Antibody Fv recognition of a DUF4242 domain-containing protein

The target is a DUF4242 domain-containing protein from Mycobacteriaceae.

Target sequence: MTLPLFDLPGRAERGKRAERTEWGVRWLRDYVTTKRGQITDAPNEHQAREWATHPEAQYWGFPAGYVQVVSRTIVTYTGPWDSAE

Starting Fv, numbered sequentially along each chain: VH: QVQLVQSGAEVKKPGSSVKVSCKASGGSFMVSAFSWVRQAPGQGLEWMGGIIPLPDVINYAQKFQGRVTITADESTSTAYMELSSLRSEDTAVYYCARGRHFYDESRGILLLDFRIWGQGTTVTVSS VL: QSALTQPASVSASPGQSITISCTGTSSLDIGDLYVSWYQQHPGKAPKLLIFDDSNRPSGVSHRFSGSKSGNTASLTISGLQAEDEADYYCASTDSSNVQVFGTGTKVTVL

The predicted pose of the binder on its target:
Amino acid sequence: MTLPLFDLPGRAERGKRAERTEWGVRWLRDYVTTKRGQITDAPNEHQAREWATHPEAQYWGFPAGYVQVVSRTIVTYTGPWDSAE
Amino acid sequence: QVQLVQSGAEVKKPGSSVKVSCKASGGSFMVSAFSWVRQAPGQGLEWMGGIIPLPDVINYAQKFQGRVTITADESTSTAYMELSSLRSEDTAVYYCARGRHFYDESRGILLLDFRIWGQGTTVTVSS
Amino acid sequence: QSALTQPASVSASPGQSITISCTGTSSLDIGDLYVSWYQQHPGKAPKLLIFDDSNRPSGVSHRFSGSKSGNTASLTISGLQAEDEADYYCASTDSSNVQVFGTGTKVTVL
Repeated sequence: MTLPLFDLPGRAERGKRAERTEWGVRWLRDYVTTKRGQITDAPNEHQAREWATHPEAQYWGFPAGYVQVVSRTIVTYTGPWDSAE
Repeated sequence: QVQLVQSGAEVKKPGSSVKVSCKASGGSFMVSAFSWVRQAPGQGLEWMGGIIPLPDVINYAQKFQGRVTITADESTSTAYMELSSLRSEDTAVYYCARGRHFYDESRGILLLDFRIWGQGTTVTVSS
Repeated sequence: QSALTQPASVSASPGQSITISCTGTSSLDIGDLYVSWYQQHPGKAPKLLIFDDSNRPSGVSHRFSGSKSGNTASLTISGLQAEDEADYYCASTDSSNVQVFGTGTKVTVL
């Protein structure tokens, strides 16, 4: 029985690089159990900005200036599979 | 227009659990407070607990601690209340209410009000 | 038993004014807290009438007014009308941030 030569790995492949943006709000004051400087994750940019602007803030008691929109870039490097031998 | 629509009436046996939903429309869901208030037949209003989704603050009345779980789902703009180990005394109308919150940082006091009310959900606990 | 005590009932004739009291106990002093008031007609959900002791939400009649002195809050209904016949509750918070409703007052219009 012979192994197919064209299927043998030649050399390690380059890893993969991926980027994504995470969004959230930073608390600018203490609020109940949440401390100034603490980050609350938002599902996307639109939601983070809607939370921070609060066009109904007076009605719900959560005025503008309680939080600040923040974001960060997440960079992931995934190495190629390599032989353990 | 701001509304709260609750799930339908429930008939439950003692020892079981009930989960009531409260779907909010209008306004920003995350920045208001959602409370659960019940009223037994012929009785007054009783606050069970509440949640402020941003920043995920949850308070329960001591009477219900350990039996009630209040949650919120931003993606569906829906608040939930689950009451376990049901007894006949839990027979009541269960209201959700959406309101303003105010936190006095110097005293550690959180005040709510109840500006918009759901239509109520009747839960009957009987054998 | 609620920490906010209200009279069980109050009655008056159309056009008269009534006042409903809401008194904190020794364990709940509302003097430095805010009180809200709610109206509930039979079979209906409650409705906010007064917040922050004396403020009316948009759409609430000026016949309703709130005040507070010491450990007692008051709701006054002036020019009493038949539709004011309902149950009324005060509410505030305790030191554990538990929201507390008063014992409730039934208003009867004679």

All structures and effects on binding described here are computational predictions, not measurements.

The first candidate combines VH S32F, H101I and R115F. Relative to the starting design, predicted affinity decreases sharply. Originally, VH Ser32 rests against target Trp60 and VH Arg115 against target Tyr59, while VH His101 hydrogen-bonds to target Tyr31. The variant cannot be placed reliably on the target. Isoleucine has no polar side-chain group to offer Tyr31, a plausible cost, although the two bulky phenylalanines may also contribute.

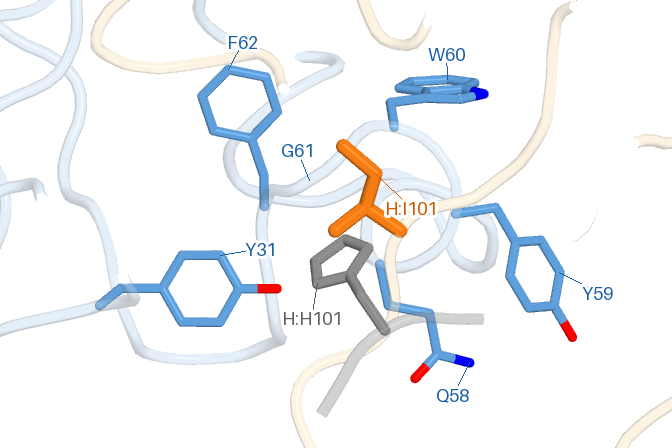
VH H101I is shown near target Tyr31, Trp60 and Phe62, with the old side chain gray, the new one orange and target residues blue. Only one of the repeated predictions is pictured each time, with dashes for its possible hydrogen bonds; only those that persist from model to model count as bonds in the text.

VH G27D, S32G and L54Y together push predicted binding downward. VH Leu54 normally sits among target Trp27, Thr40, Trp51 and Phe62, where tyrosine may be too large. Aspartate at VH 27 could bring a negative charge near target Glu56, and glycine at VH 32 removes the side chain beside target Trp60. With the new complex uncertain, these remain inferences.

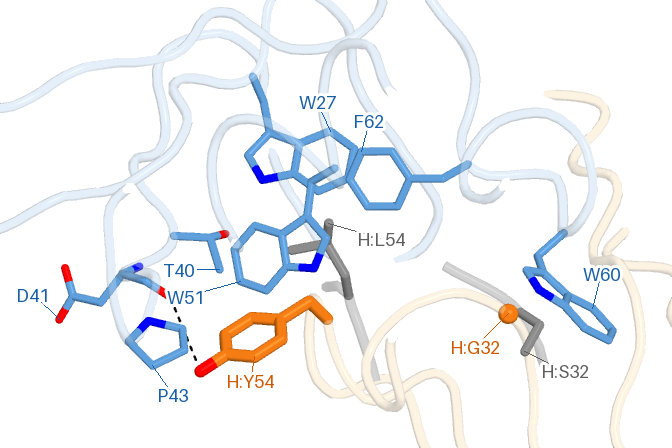
VH L54Y and S32G are shown with target Trp27, Thr40, Trp51, Trp60 and Phe62.

The candidate with VH S28R, M30Y and I52M is computed to bind worse than the starting design. VH Ser28 had made a hydrogen bond to target Glu50, VH Met30 had lain against target Trp51, and VH Ile52 had no persistent contact. No dependable arrangement emerges for the replacements. Arginine might seem a natural partner for glutamate, but its reach differs greatly from that of serine.

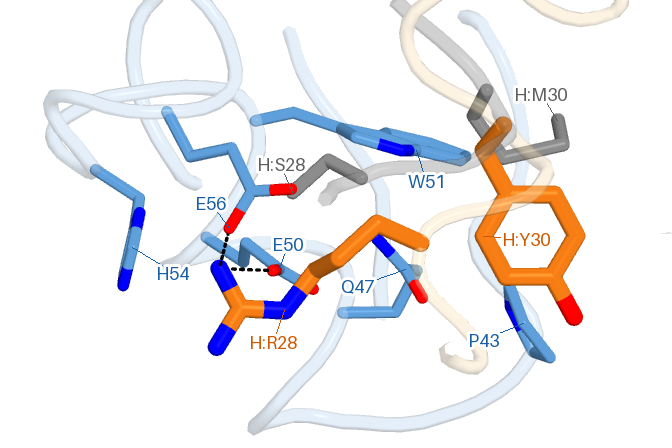
VH S28R and M30Y appear with target Glu50, Trp51, His54 and Glu56.

For the binder carrying VH Y103R alone, modelled association is disfavored relative to the starting design. The tyrosine had contacted target Tyr31 and Val32, and the position of the arginine is unresolved. This aromatic and aliphatic patch probably suits a flat ring better than a flexible, charged chain.

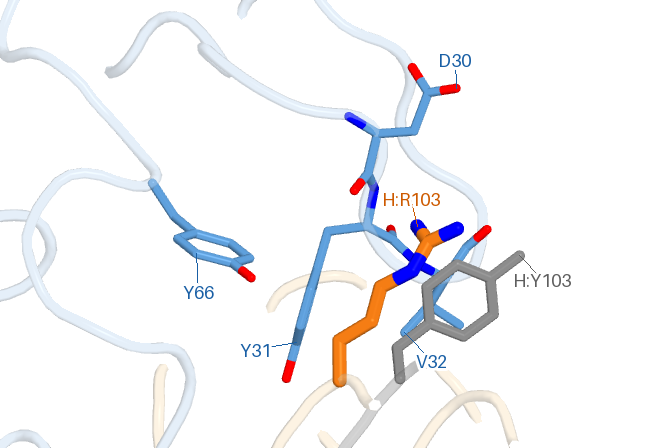
VH Y103R is shown with target Asp30, Tyr31 and Val32.

The predicted outcome of VH R100T is a loss of binding, so the starting design remains the best design so far. VH Arg100, in CDR-H3, lies against target Trp60 and Gly61. Arginine can lay both its long chain and its planar, charged tip along an aromatic ring. Threonine is probably too short to do the same, though the variant yields no trustworthy geometry.

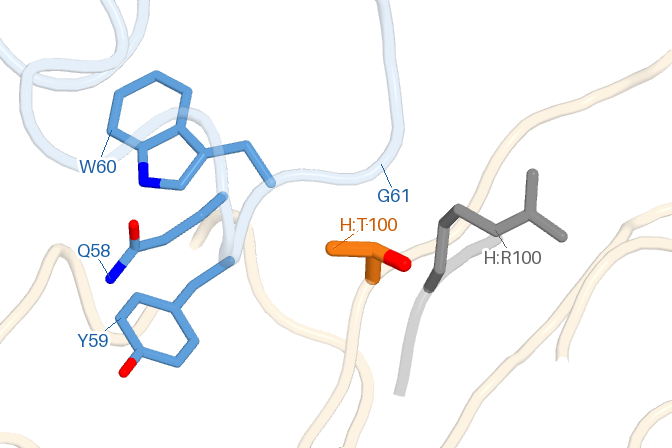
VH R100T is shown with target Tyr59, Trp60 and Gly61.

With VH G27R, L54V and Y103F, predicted affinity rises. VH Gly27 had only grazed target Glu56. The arginine forms a salt bridge with target Glu50, hydrogen-bonds to target His46 and His54, and lies against Glu56. VH Val54 gives up target Trp27 but keeps Thr40, Trp51 and Phe62, while VH Phe103 retains target Tyr31 and Val32 without a hydroxyl. A positive charge on an acidic helical surface is the most visible explanation, but its share is not isolated. All three substitutions are carried forward.

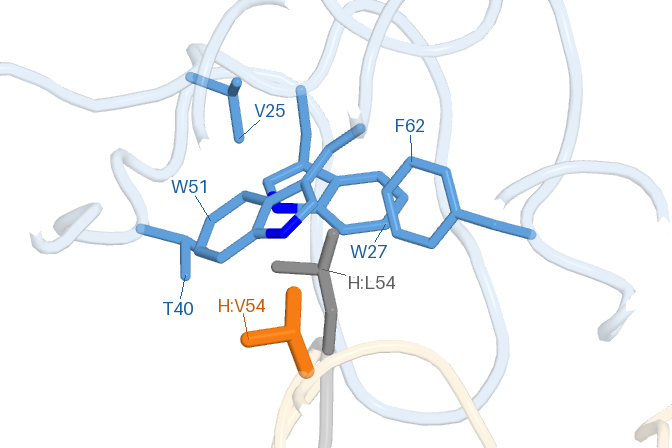
VH L54V appears among target Trp27, Thr40, Trp51 and Phe62.

Following VH S32G, V54L and D56N, computed affinity decreases relative to this new best design so far. VH Gly32 only brushes target Trp60, VH Leu54 regains target Trp27, and VH Asn56 loses the aspartate's marginal contact with target Thr33. Neighbors adjust too: VH Ser28 gains a hydrogen bond to target Glu56, while VH Arg27 loses contact with that residue and VH Arg100 with target Tyr59. The added contacts apparently fail to offset the losses.

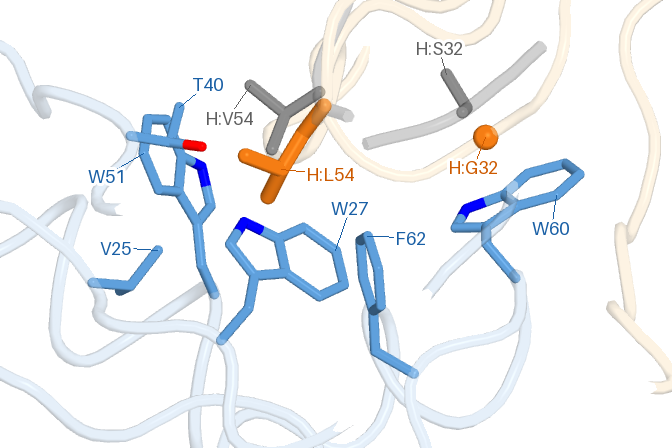
VH V54L and S32G are shown with target Trp27, Trp51, Trp60 and Phe62.

VH R27S, S32A and V57L drive predicted binding far downward, leaving no well-defined complex. Serine cannot reproduce the salt bridge from VH Arg27 to target Glu50 and probably cannot reach the target's two nearby histidines. The substitutions at VH Ser32, beside target Trp60, and VH Val57, beside target Val32, may add to the cost.

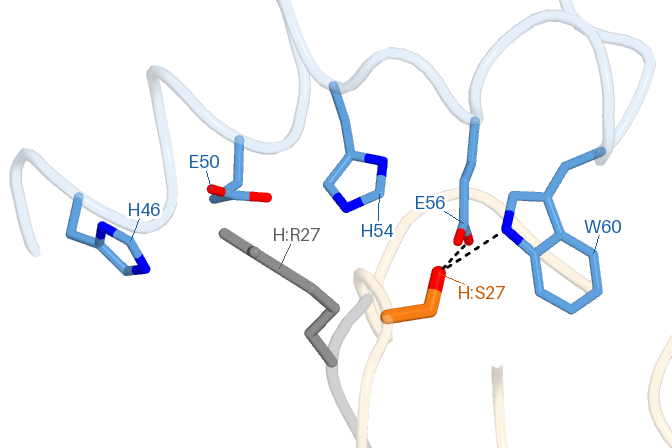
VH R27S is shown with target His46, Glu50, His54 and Glu56.

The candidate with VH R98L, L110F and R115A is expected to bind far worse than the best design so far. Both arginines had touched target Trp60, with VH Arg115 also hydrogen-bonding to target Tyr59, and VH Leu110 had met target Val32. The new contacts cannot be established. Shortening both arginines may uncover Trp60, while phenylalanine may crowd Val32.

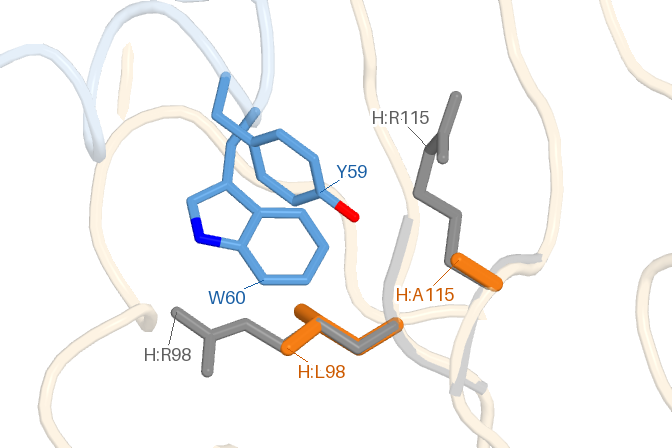
VH R115A and R98L, overlaid on the earlier design's pose, are shown with target Tyr59 and Trp60.

For the binder carrying VH R100V, predicted association is strongly disfavored. In the best design so far, VH Arg100 spans target Tyr59 and Trp60, whereas the valine variant has no settled placement. Both threonine and valine fare poorly as single substitutions here, which suggests that a short, branched side chain, polar or not, cannot replace the reach or charge of arginine.

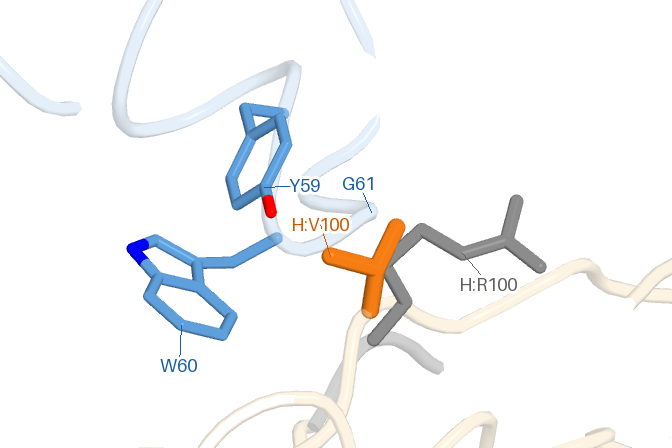
VH R100V, overlaid on the earlier design's pose, is shown with target Tyr59, Trp60 and Gly61.

The outcome of VH H101F, F103Y and L110Y is a large loss of modelled binding, with no reliable structure. The affected residues had covered target Tyr31 and Val32. Tyrosine at VH 103 was already accommodated in the starting design, so suspicion falls more on the other two substitutions. Phenylalanine, like isoleucine earlier, cannot make the hydrogen bond from VH His101 to target Tyr31, and VH Tyr110 adds bulk where leucine met target Val32.

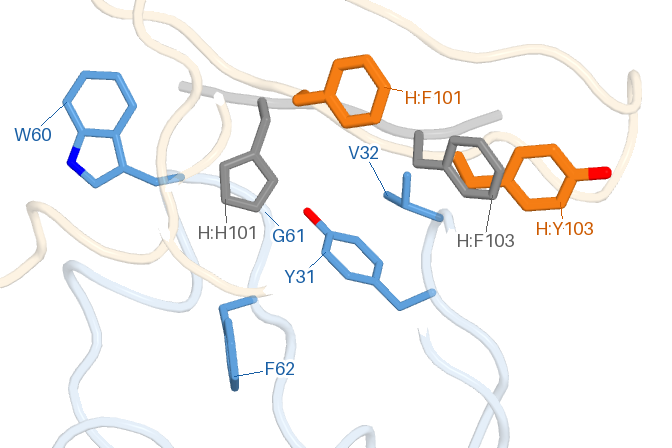
VH H101F and F103Y appear with target Tyr31, Val32 and Trp60.

With VH F102K, computed affinity rises, and the substitution is kept. Neither side chain makes lasting contact with the target. Next door, VH His101 gains a hydrogen bond to the backbone of target Trp60, while VH Arg100 loses contact with target Tyr59. An indirect adjustment of CDR-H3 is possible, but the contacts do not clearly explain the gain.

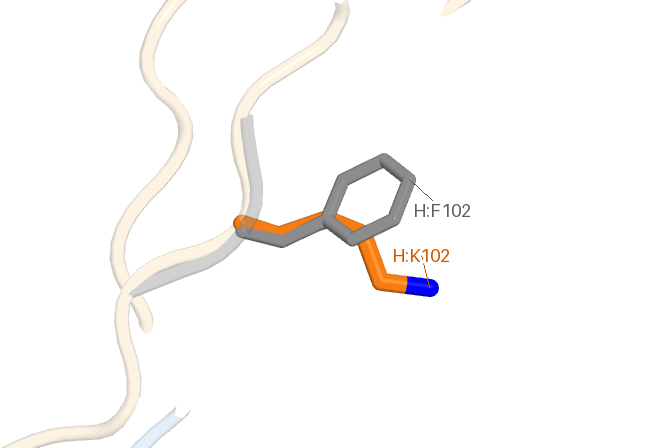
VH F102K is shown with no target residue close enough to be drawn.

Following VH D113I and R115M together with VL Q99N, predicted affinity increases over the best design so far, and all three are retained. VH 113 and VL 99 have no sustained target contact before or after. VH Met115 keeps target Trp60, a suitable partner for its nonpolar chain, but gives up target Tyr59. Elsewhere, VH Ser28 reaches target Ala57, VH Val31 meets target Gly61, and VH Arg100 hydrogen-bonds to the backbone of target Tyr59, while VH His101 loses its hydrogen bonds to the Trp60 backbone. The interface seems to resettle, and no single substitution can be credited.

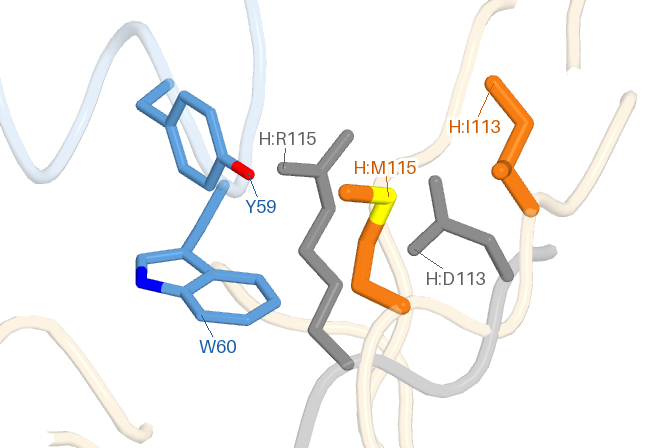
VH R115M and D113I are shown with target Tyr59 and Trp60.

VH P55Y sends predicted binding steeply downward. The proline, in CDR-H2, had nestled against target Trp27, Tyr31 and Thr34, and the variant cannot be positioned with any certainty. Proline is compact and restrains the backbone, so tyrosine may overfill the site, change the shape of the loop, or both.

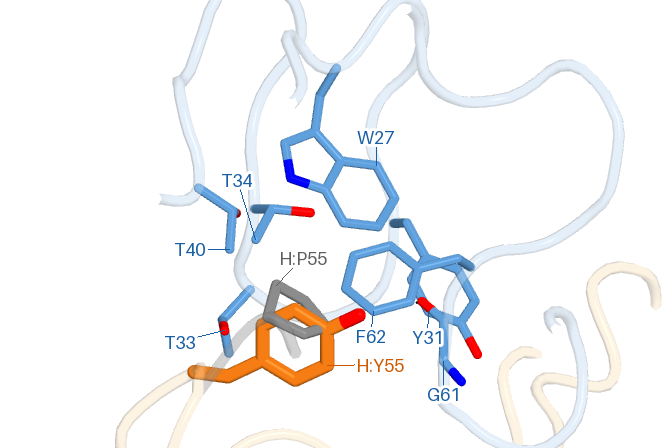
VH P55Y appears with target Trp27, Tyr31 and Thr34.

The candidate with VH S28N, V31H and V57Y is computed to bind far worse than the best design so far. VH Ser28 had hydrogen-bonded to target Glu50 and the backbone of target Ala57. VH Val31 had fitted among target Trp51, Ala57, Gly61 and Phe62, and VH Val57 had touched target Val32. Every replacement is larger, so crowding is a reasonable inference, although there is no dependable structure in which to locate it.

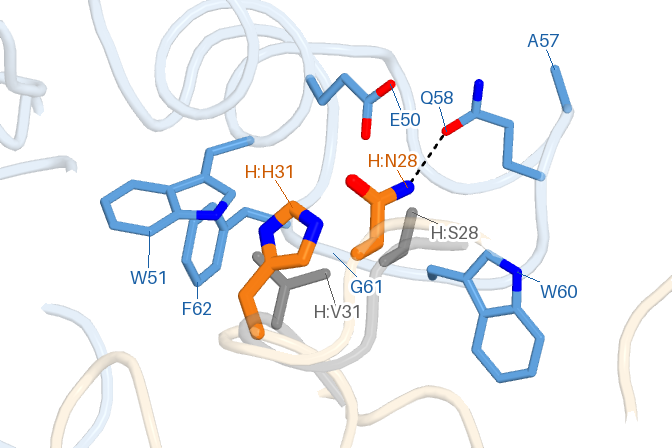
VH V31H and S28N are shown with target Glu50, Trp51, Ala57 and Phe62.

The best design overall carries VH G27R, L54V, F102K, Y103F, D113I and R115M, with VL Q99N. It is predicted to bind far better than the starting design, and its interface is modelled with confidence.

Final sequence: VH: QVQLVQSGAEVKKPGSSVKVSCKASGRSFMVSAFSWVRQAPGQGLEWMGGIIPVPDVINYAQKFQGRVTITADESTSTAYMELSSLRSEDTAVYYCARGRHKFDESRGILLLIFMIWGQGTTVTVSS VL: QSALTQPASVSASPGQSITISCTGTSSLDIGDLYVSWYQQHPGKAPKLLIFDDSNRPSGVSHRFSGSKSGNTASLTISGLQAEDEADYYCASTDSSNVNVFGTGTKVTVL

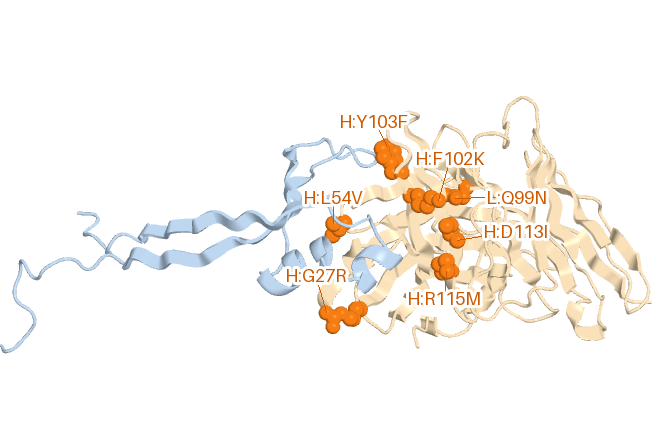
The whole final complex is shown with the target pale blue, the binder pale orange and the side chains that differ from the start as orange spheres.

The predictions favor a binder that meets this target through its VH loops. At the acidic helical surface around target Glu50 and Glu56, they favor a long, positive side chain at VH 27 beside a small hydrogen-bonding serine at VH 28. Against the aromatic cluster of target Trp27, Trp51 and Phe62, they favor compact, nonpolar VH Val31, Val54 and Pro55, flanked by VH Met30. Target Tyr59 and Trp60 are best served by VH Arg100, supported by VH Ser32, Arg98 and Met115. The target loop bearing Tyr31 and Val32 suits hydrogen-bonding VH His101, an aromatic ring at VH 103, and aliphatic VH Val57 and Leu110. Lysine is preferred to phenylalanine at VH 102, even without direct contact.

The clearest changes to avoid, each predicted to weaken binding on its own, are short, branched residues at VH 100, tyrosine at VH 55 and arginine at VH 103. More tentatively, because the evidence comes from combined substitutions, the predictions disfavor enlarging the small contact residues, replacing VH Ser32, or removing the polar interactions of VH Arg27 and His101.